# A nanobody against a SUKH-3 domain protein, substitution by substitution

The surface this nanobody covers on its target, a SUKH-3 domain-containing protein from Actinomycetes, is built mostly from strands and loops, with a small contribution from helices. It mixes aromatic and aliphatic side chains with polar and acidic ones.

Target sequence: MATHERGHALLAAVGGLSIDPTNRVGPNFHNDEPFNLDPLAAGSGQRALAVEVETVLGGDYFPIGEWLSYSSVFLESRGRVVAAGMGWMWELGPTFEESLELAVCANRPLVCLHSDPGLEPWPS

Starting nanobody: EVQLVESGGGLVQAGESLRLSCAASGSIVRRNIMGWYRQPPGKQREGVAAIFSRDETKYAESVKGRFAISKANAKNTVYLQMNSLRPEDTAVYYCKVFVNRVLYWGQGTQVTVSS

Co-folded model of the target and the binder:
Amino acid sequence: MATHERGHALLAAVGGLSIDPTNRVGPNFHNDEPFNLDPLAAGSGQRALAVEVETVLGGDYFPIGEWLSYSSVFLESRGRVVAAGMGWMWELGPTFEESLELAVCANRPLVCLHSDPGLEPWPS
Amino acid sequence: EVQLVESGGGLVQAGESLRLSCAASGSIVRRNIMGWYRQPPGKQREGVAAIFSRDETKYAESVKGRFAISKANAKNTVYLQMNSLRPEDTAVYYCKVFVNRVLYWGQGTQVTVSS
């Protein structure tokens, strides 16, 4: 499947990368949580959350890691990267490189794509 | 693995208060978002409140000013203080946490508010 091939290629190239920002307050949001790419994410049992993301947002999503200690990170077949967890889904960027820049630098506002029924989008 | 156990539900009359507790296994409350959800009879499950690792709180509009989420990190427990209860607050209440890529839910505790 094209999404799985893209995810596997990314993890083969940069799997094991861990970025832990030392600055607790970025210009647009708090980004003091690690961004981790995990070579084992494809086998991690994250399939149920991936299906939820696919159902809500459309498209095919491959787990590639975690961010914010409470979300999983997914690569979409066209290169979009999304983080999901705890009732929200966020866009990290249209490409892996832009998503990495957001996670490291907080250089753009964090965009909320979905919030569970009852919850307000966060950040708003 | 994480286990979440809710308690404190029951039958009360409108206007009364209840305090729900969610005891978590392990030392996860301090660093993770914890949340309360509810499922009213015949309706979909909906978010009620969340508390973030930095103690920021978020609430559903329907409960703002009446409900308060809090945590006791030393007890690894999250609370939901529910004041001025209304019949529409009747639901099974669940706590939820996302830890190491896994979503965990409690078994739920029934809250019934009679008019």

Every structure and every effect on binding here is a prediction model's presumably reasonable guess, and none has been measured. Residues are numbered sequentially along each chain, without an antibody numbering scheme. Each variant is made from the best design so far and compared with it, and its substitutions are carried forward only if it ranks better.

## I to P at position 33

I33 lies in the binder's CDR1. The starting design cannot be placed reliably on the target, so we cannot say what the isoleucine touches.

With proline here, the variant ranks far better and becomes the best design so far. P33 rests against target Y70 and M86. Its compact ring probably suits these aromatic and methionine side chains, and its restricted backbone may help hold CDR1 in shape.

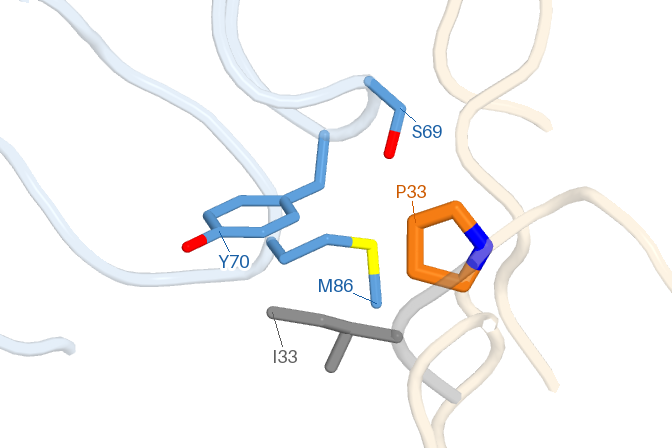
I to P at position 33, with the old side chain in gray, the new one in orange, and target S69, Y70 and M86 in blue. Throughout, dashed lines are the polar contacts of just the one model drawn; only those that persist from model to model count as bonds in the text.

## V to Y at position 97 and R to Y at position 101

Both positions are in CDR3. V97 has no consistent contact with the target, while R101 forms a salt bridge with target D38 and lies against E66.

Predicted affinity is about the same, and neither substitution is kept. Y97 also finds no steady partner. Y101 hydrogen-bonds to target D38 and touches G65 and E66, which may roughly repay the lost salt bridge.

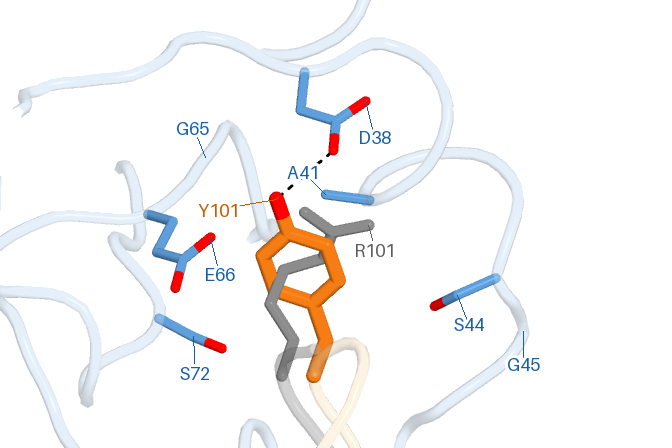
R to Y at position 101, with target residues including D38, G65 and E66.

## F to P at position 98 and V to F at position 102

In CDR3, F98 sits among target L49, Y70, S71 and M86, whereas V102 makes no lasting contact.

The variant ranks far worse and has no dependable binding orientation. Proline removes a broad hydrophobic side chain and constrains the backbone, a plausible cause, although the added bulk at position 102 could contribute.

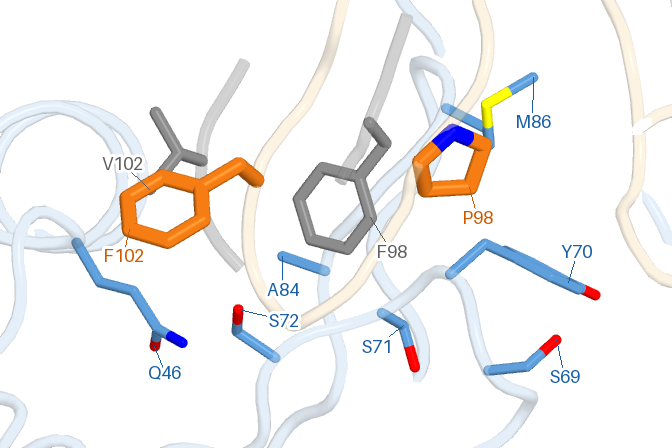
F to P at position 98 and V to F at position 102, with target residues including Q46, Y70, S71 and M86.

## F to Y at position 52 and E to K at position 56

In CDR2, F52 lies against target Y70, M86 and W122, and E56 just grazes W122.

The pair is predicted to be very damaging, and the nanobody's placement becomes uncertain. One substitution puts a hydroxyl into largely nonpolar surroundings and the other reverses a charge. This variant cannot separate their effects.

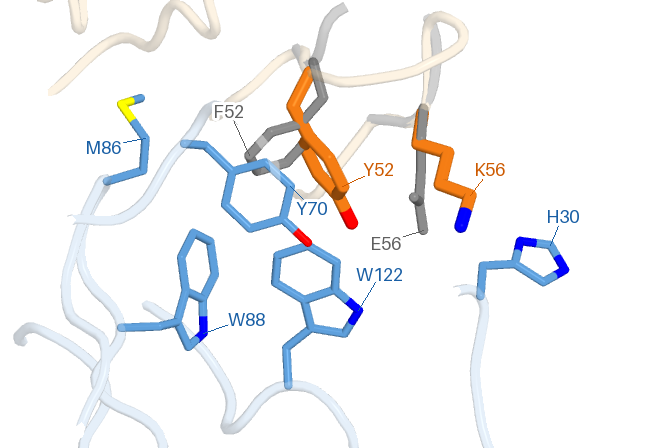
F to Y at position 52 and E to K at position 56, laid onto the earlier design's pose near target Y70, M86, W88 and W122.

## E to N at position 56 and F to P at position 98

E56 in CDR2 has only its glancing contact with target W122, while F98 in CDR3 engages L49, Y70, S71 and M86.

Predicted affinity is far lower, with no trustworthy pose to inspect. Both variants carrying P98 have now fared badly with different companions, which points toward the proline without isolating it.

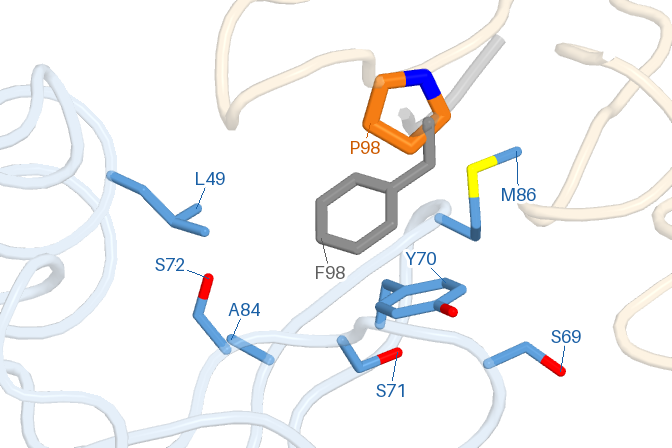
F to P at position 98, with target residues including L49, Y70, S71 and M86.

## G to S at position 35 and F to N at position 98

G35, at the end of CDR1, brushes target M86, which is also part of the patch beneath binder F98.

The modelled interaction gets much weaker, and no clear binding mode remains. Asparagine is probably too polar to replace phenylalanine on this patch, and serine may also crowd the space beside M86.

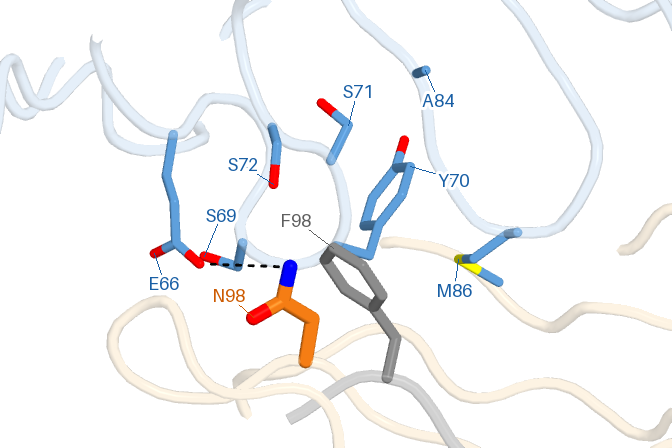
F to N at position 98, with target residues including Y70, S71 and M86.

## F to Y at position 52

This substitution adds only a hydroxyl to the CDR2 ring that touches target Y70, M86 and W122.

The variant ranks worse. Y52 keeps target Y70 and reaches W88, but loses M86 and W122. New contacts elsewhere, including a salt bridge from binder K96 to target D116, do not make up the difference. In this background, accommodating the hydroxyl seems to shift the ring off useful nonpolar partners.

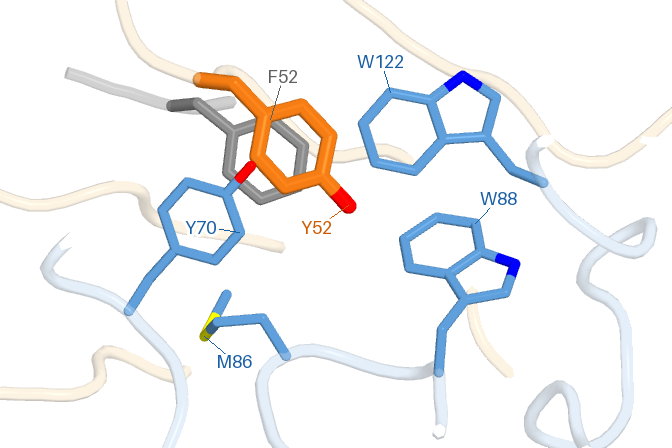
F to Y at position 52, beside target Y70, M86, W88 and W122.

## K to Y at position 96

K96, at the base of CDR3, lies against target M86.

With this substitution alone, the nanobody is predicted to bind far more weakly and can no longer be positioned with confidence. A rigid ring may not fit where a flexible lysine does, and the lost positive charge could matter near target D116.

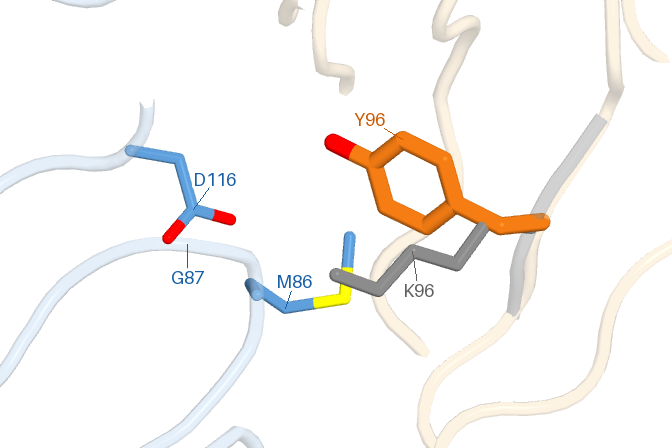
K to Y at position 96, laid onto the earlier design's pose beside target M86, G87 and D116.

## F to W at position 52 and L to V at position 103

F52 in CDR2 contacts target Y70, M86 and W122, and L103 in CDR3 only just reaches L49.

The variant ranks far worse, and its geometry is too uncertain to explain why. The larger tryptophan ring is the likelier suspect, since position 52 is much more involved in the interface.

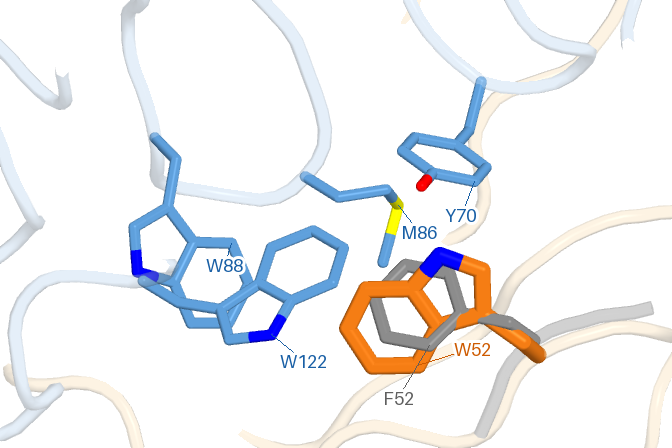
F to W at position 52, beside target Y70, M86, W88 and W122.

## E to N at position 56 and F to Y at position 98

Here E56, which skims target W122, loses its charge, and F98 gains a hydroxyl among target L49, Y70, S71 and M86.

Predicted affinity is much lower, and the pose becomes unreliable. Position 98 may dislike polar groups, as the asparagine variant also suggested, but an effect of N56 cannot be excluded.

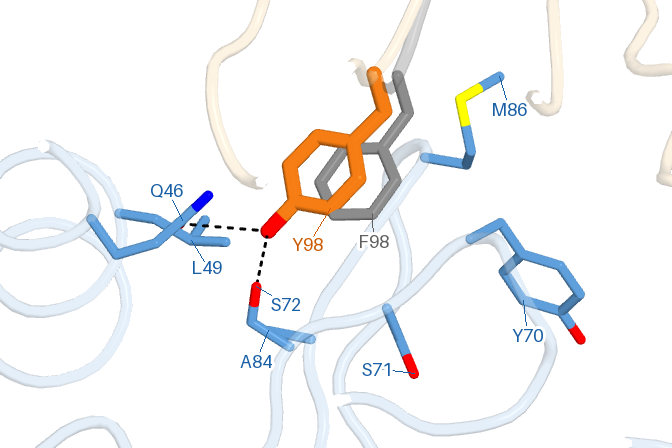
F to Y at position 98, with target residues including L49, Y70, S71 and M86.

## S to R at position 53

S53 in CDR2 lightly touches target E33 and S69.

Arginine is predicted to be tolerated, ranking about the same, and is not kept. R53 forms salt bridges with target D32 and E33, and binder F52 gains contact with W88. The charge pairs may do little more than repay the cost of desolvating and ordering a long side chain.

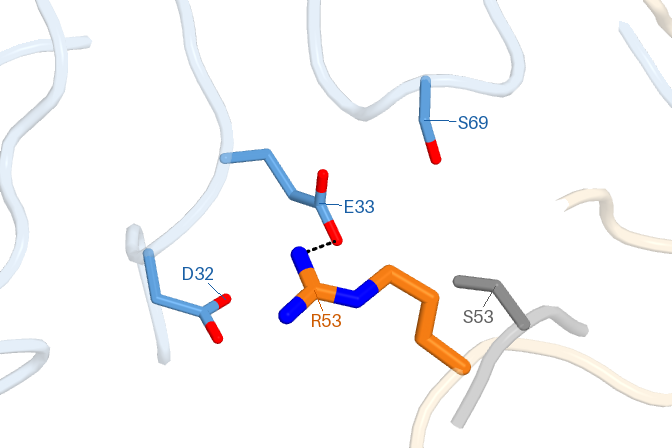
S to R at position 53, beside target D32, E33 and S69.

## F to L at position 98 and R to Y at position 101

In CDR3, F98 covers target L49, Y70, S71 and M86, while R101 pairs with D38 and touches E66.

The variant is predicted to bind more tightly, and both substitutions enter the best design so far. L98 nestles against target S71, G85 and M86. Y101 hydrogen-bonds to target D38 and the G65 backbone, and lies across A41, P63, G65 and S72. Nearby, binder V102 and L103 settle against target Q46 and L49, respectively. Leucine, smaller but still nonpolar, may let the loop seat more closely. Y101 brought no gain alongside Y97, so the benefit probably comes from L98 or the combination.

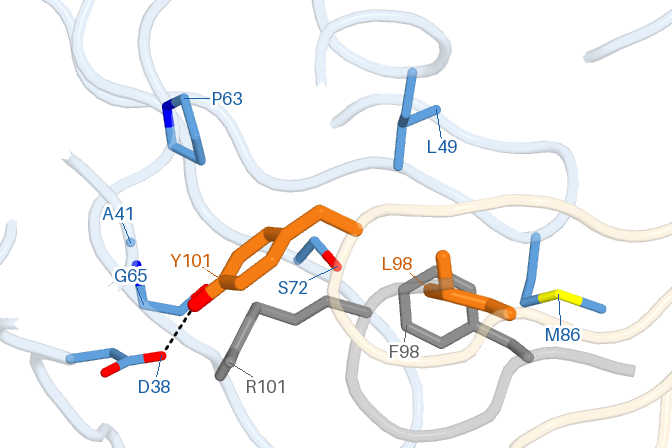
F to L at position 98 and R to Y at position 101, with target residues including D38, L49, G65 and M86.

## G to R at position 35 and R to Q at position 54

G35 in CDR1 makes slight contact with target M86. In the best design so far, R54 in CDR2 forms salt bridges with target D32 and E33.

The modelled interaction gets far weaker, leaving no convincing placement. Arginine may be too large for the glycine site, while glutamine gives up the charge that complements the acidic loop. Either could be responsible.

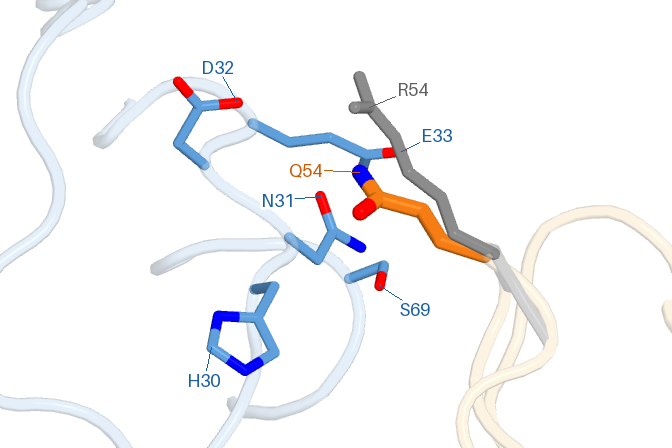
R to Q at position 54, laid onto the earlier design's pose with target residues including D32, E33 and S69.

## G to V at position 35 and F to W at position 52

Both substitutions add bulk near target M86, which G35 grazes and F52 contacts along with Y70 and W122.

The variant ranks worse. Yet V35 presses against target M86, W52 keeps the old partners and adds W88, and binder A50 also reaches W88. The contacts do not explain the loss, though crowding is possible.

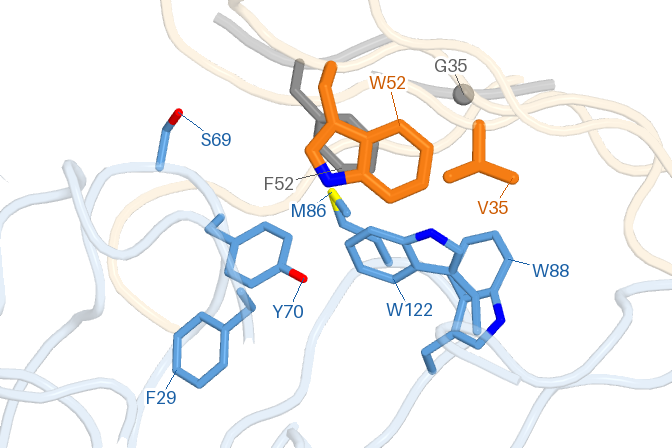
G to V at position 35 and F to W at position 52, with target residues including Y70, M86, W88 and W122.

## V to Y at position 97 and L to V at position 103

In CDR3, V97 still has no regular target partner, and L103 now rests on target L49.

The pair is predicted to be advantageous, and this becomes the best design so far. Y97 makes no steady target contact, V103 retains L49, and binder F52 gains target W88. The local contacts offer little explanation, so the effect may be indirect, through the shape of CDR3. Each substitution appeared earlier in a variant that brought no gain, and neither can take sole credit.

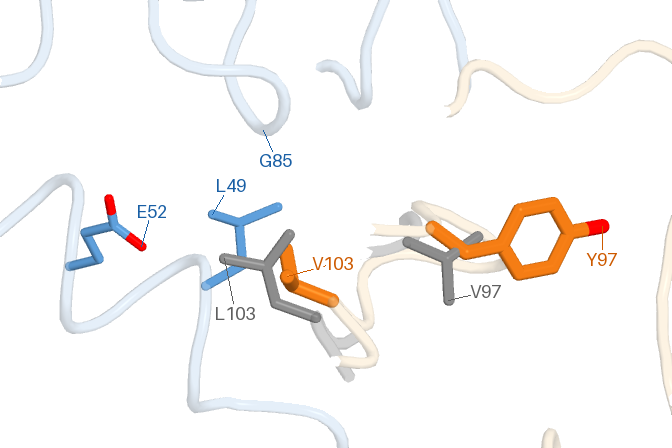
V to Y at position 97 and L to V at position 103, with target L49, E52 and G85.

## F to Y at position 52 and K to R at position 96

F52 in CDR2 now contacts target Y70, M86, W88 and W122. K96 in CDR3 touches M86 and hydrogen-bonds to the target's G85 backbone.

Predicted affinity is essentially unchanged, so neither substitution is kept. Y52 hydrogen-bonds to the target's M86 backbone but leaves Y70, and R96 forms salt bridges with target E52 and D116. Meanwhile, binder L98 loses target S71, and Y101 loses its hydrogen bond to D38. Gains and losses appear to cancel.

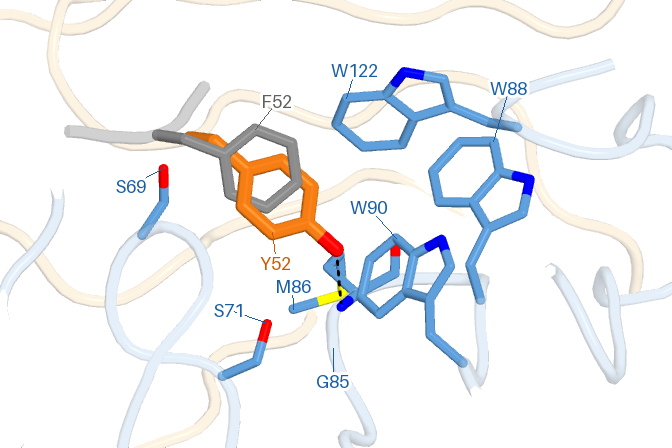
F to Y at position 52, with target residues including M86, W88 and W122.

## The resulting design and what the target wants

The best design overall: EVQLVESGGGLVQAGESLRLSCAASGSIVRRNPMGWYRQPPGKQREGVAAIFSRDETKYAESVKGRFAISKANAKNTVYLQMNSLRPEDTAVYYCKYLVNYVVYWGQGTQVTVSS

It carries I to P at position 33, V to Y at position 97, F to L at position 98, R to Y at position 101 and L to V at position 103. It ranks far better than the start, and its interface is predicted with moderate confidence. The framework also takes part: binder Y37 hydrogen-bonds to target D116, while binder Q44, E46 and G47 meet target P117.

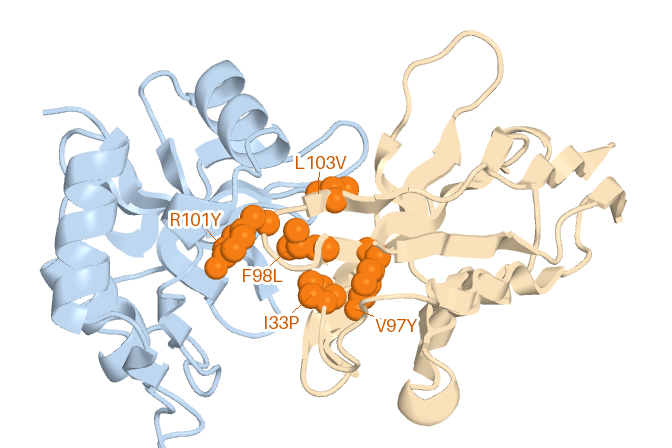
The whole final complex, with the target in pale blue, the binder in pale orange and side chains that differ from the start as orange spheres.

The predictions favor a snug, largely nonpolar fit around target M86 and its aromatic neighbors Y70, W88 and W122. On the binder, that means proline at 33, the only gain traced to a single substitution, together with phenylalanine at 52, leucine at 98 and a flexible, positive side chain at 96. Around this center, the favored design has Y101 hydrogen-bonded to target D38, a small aliphatic residue at 103 against L49, and R54 facing the acidic loop at D32 and E33.

The predictions argue against tyrosine at binder position 96. Tyrosine at 52 loses ground alone and only breaks even alongside R96 in a later background. Less certainly, because the evidence comes from paired substitutions, they disfavor tryptophan at 52, proline or polar groups at 98, and replacing G35 or E56. Extra salt bridges or bulk bring no predicted gain in themselves, so the fit around target M86 is the thing to preserve.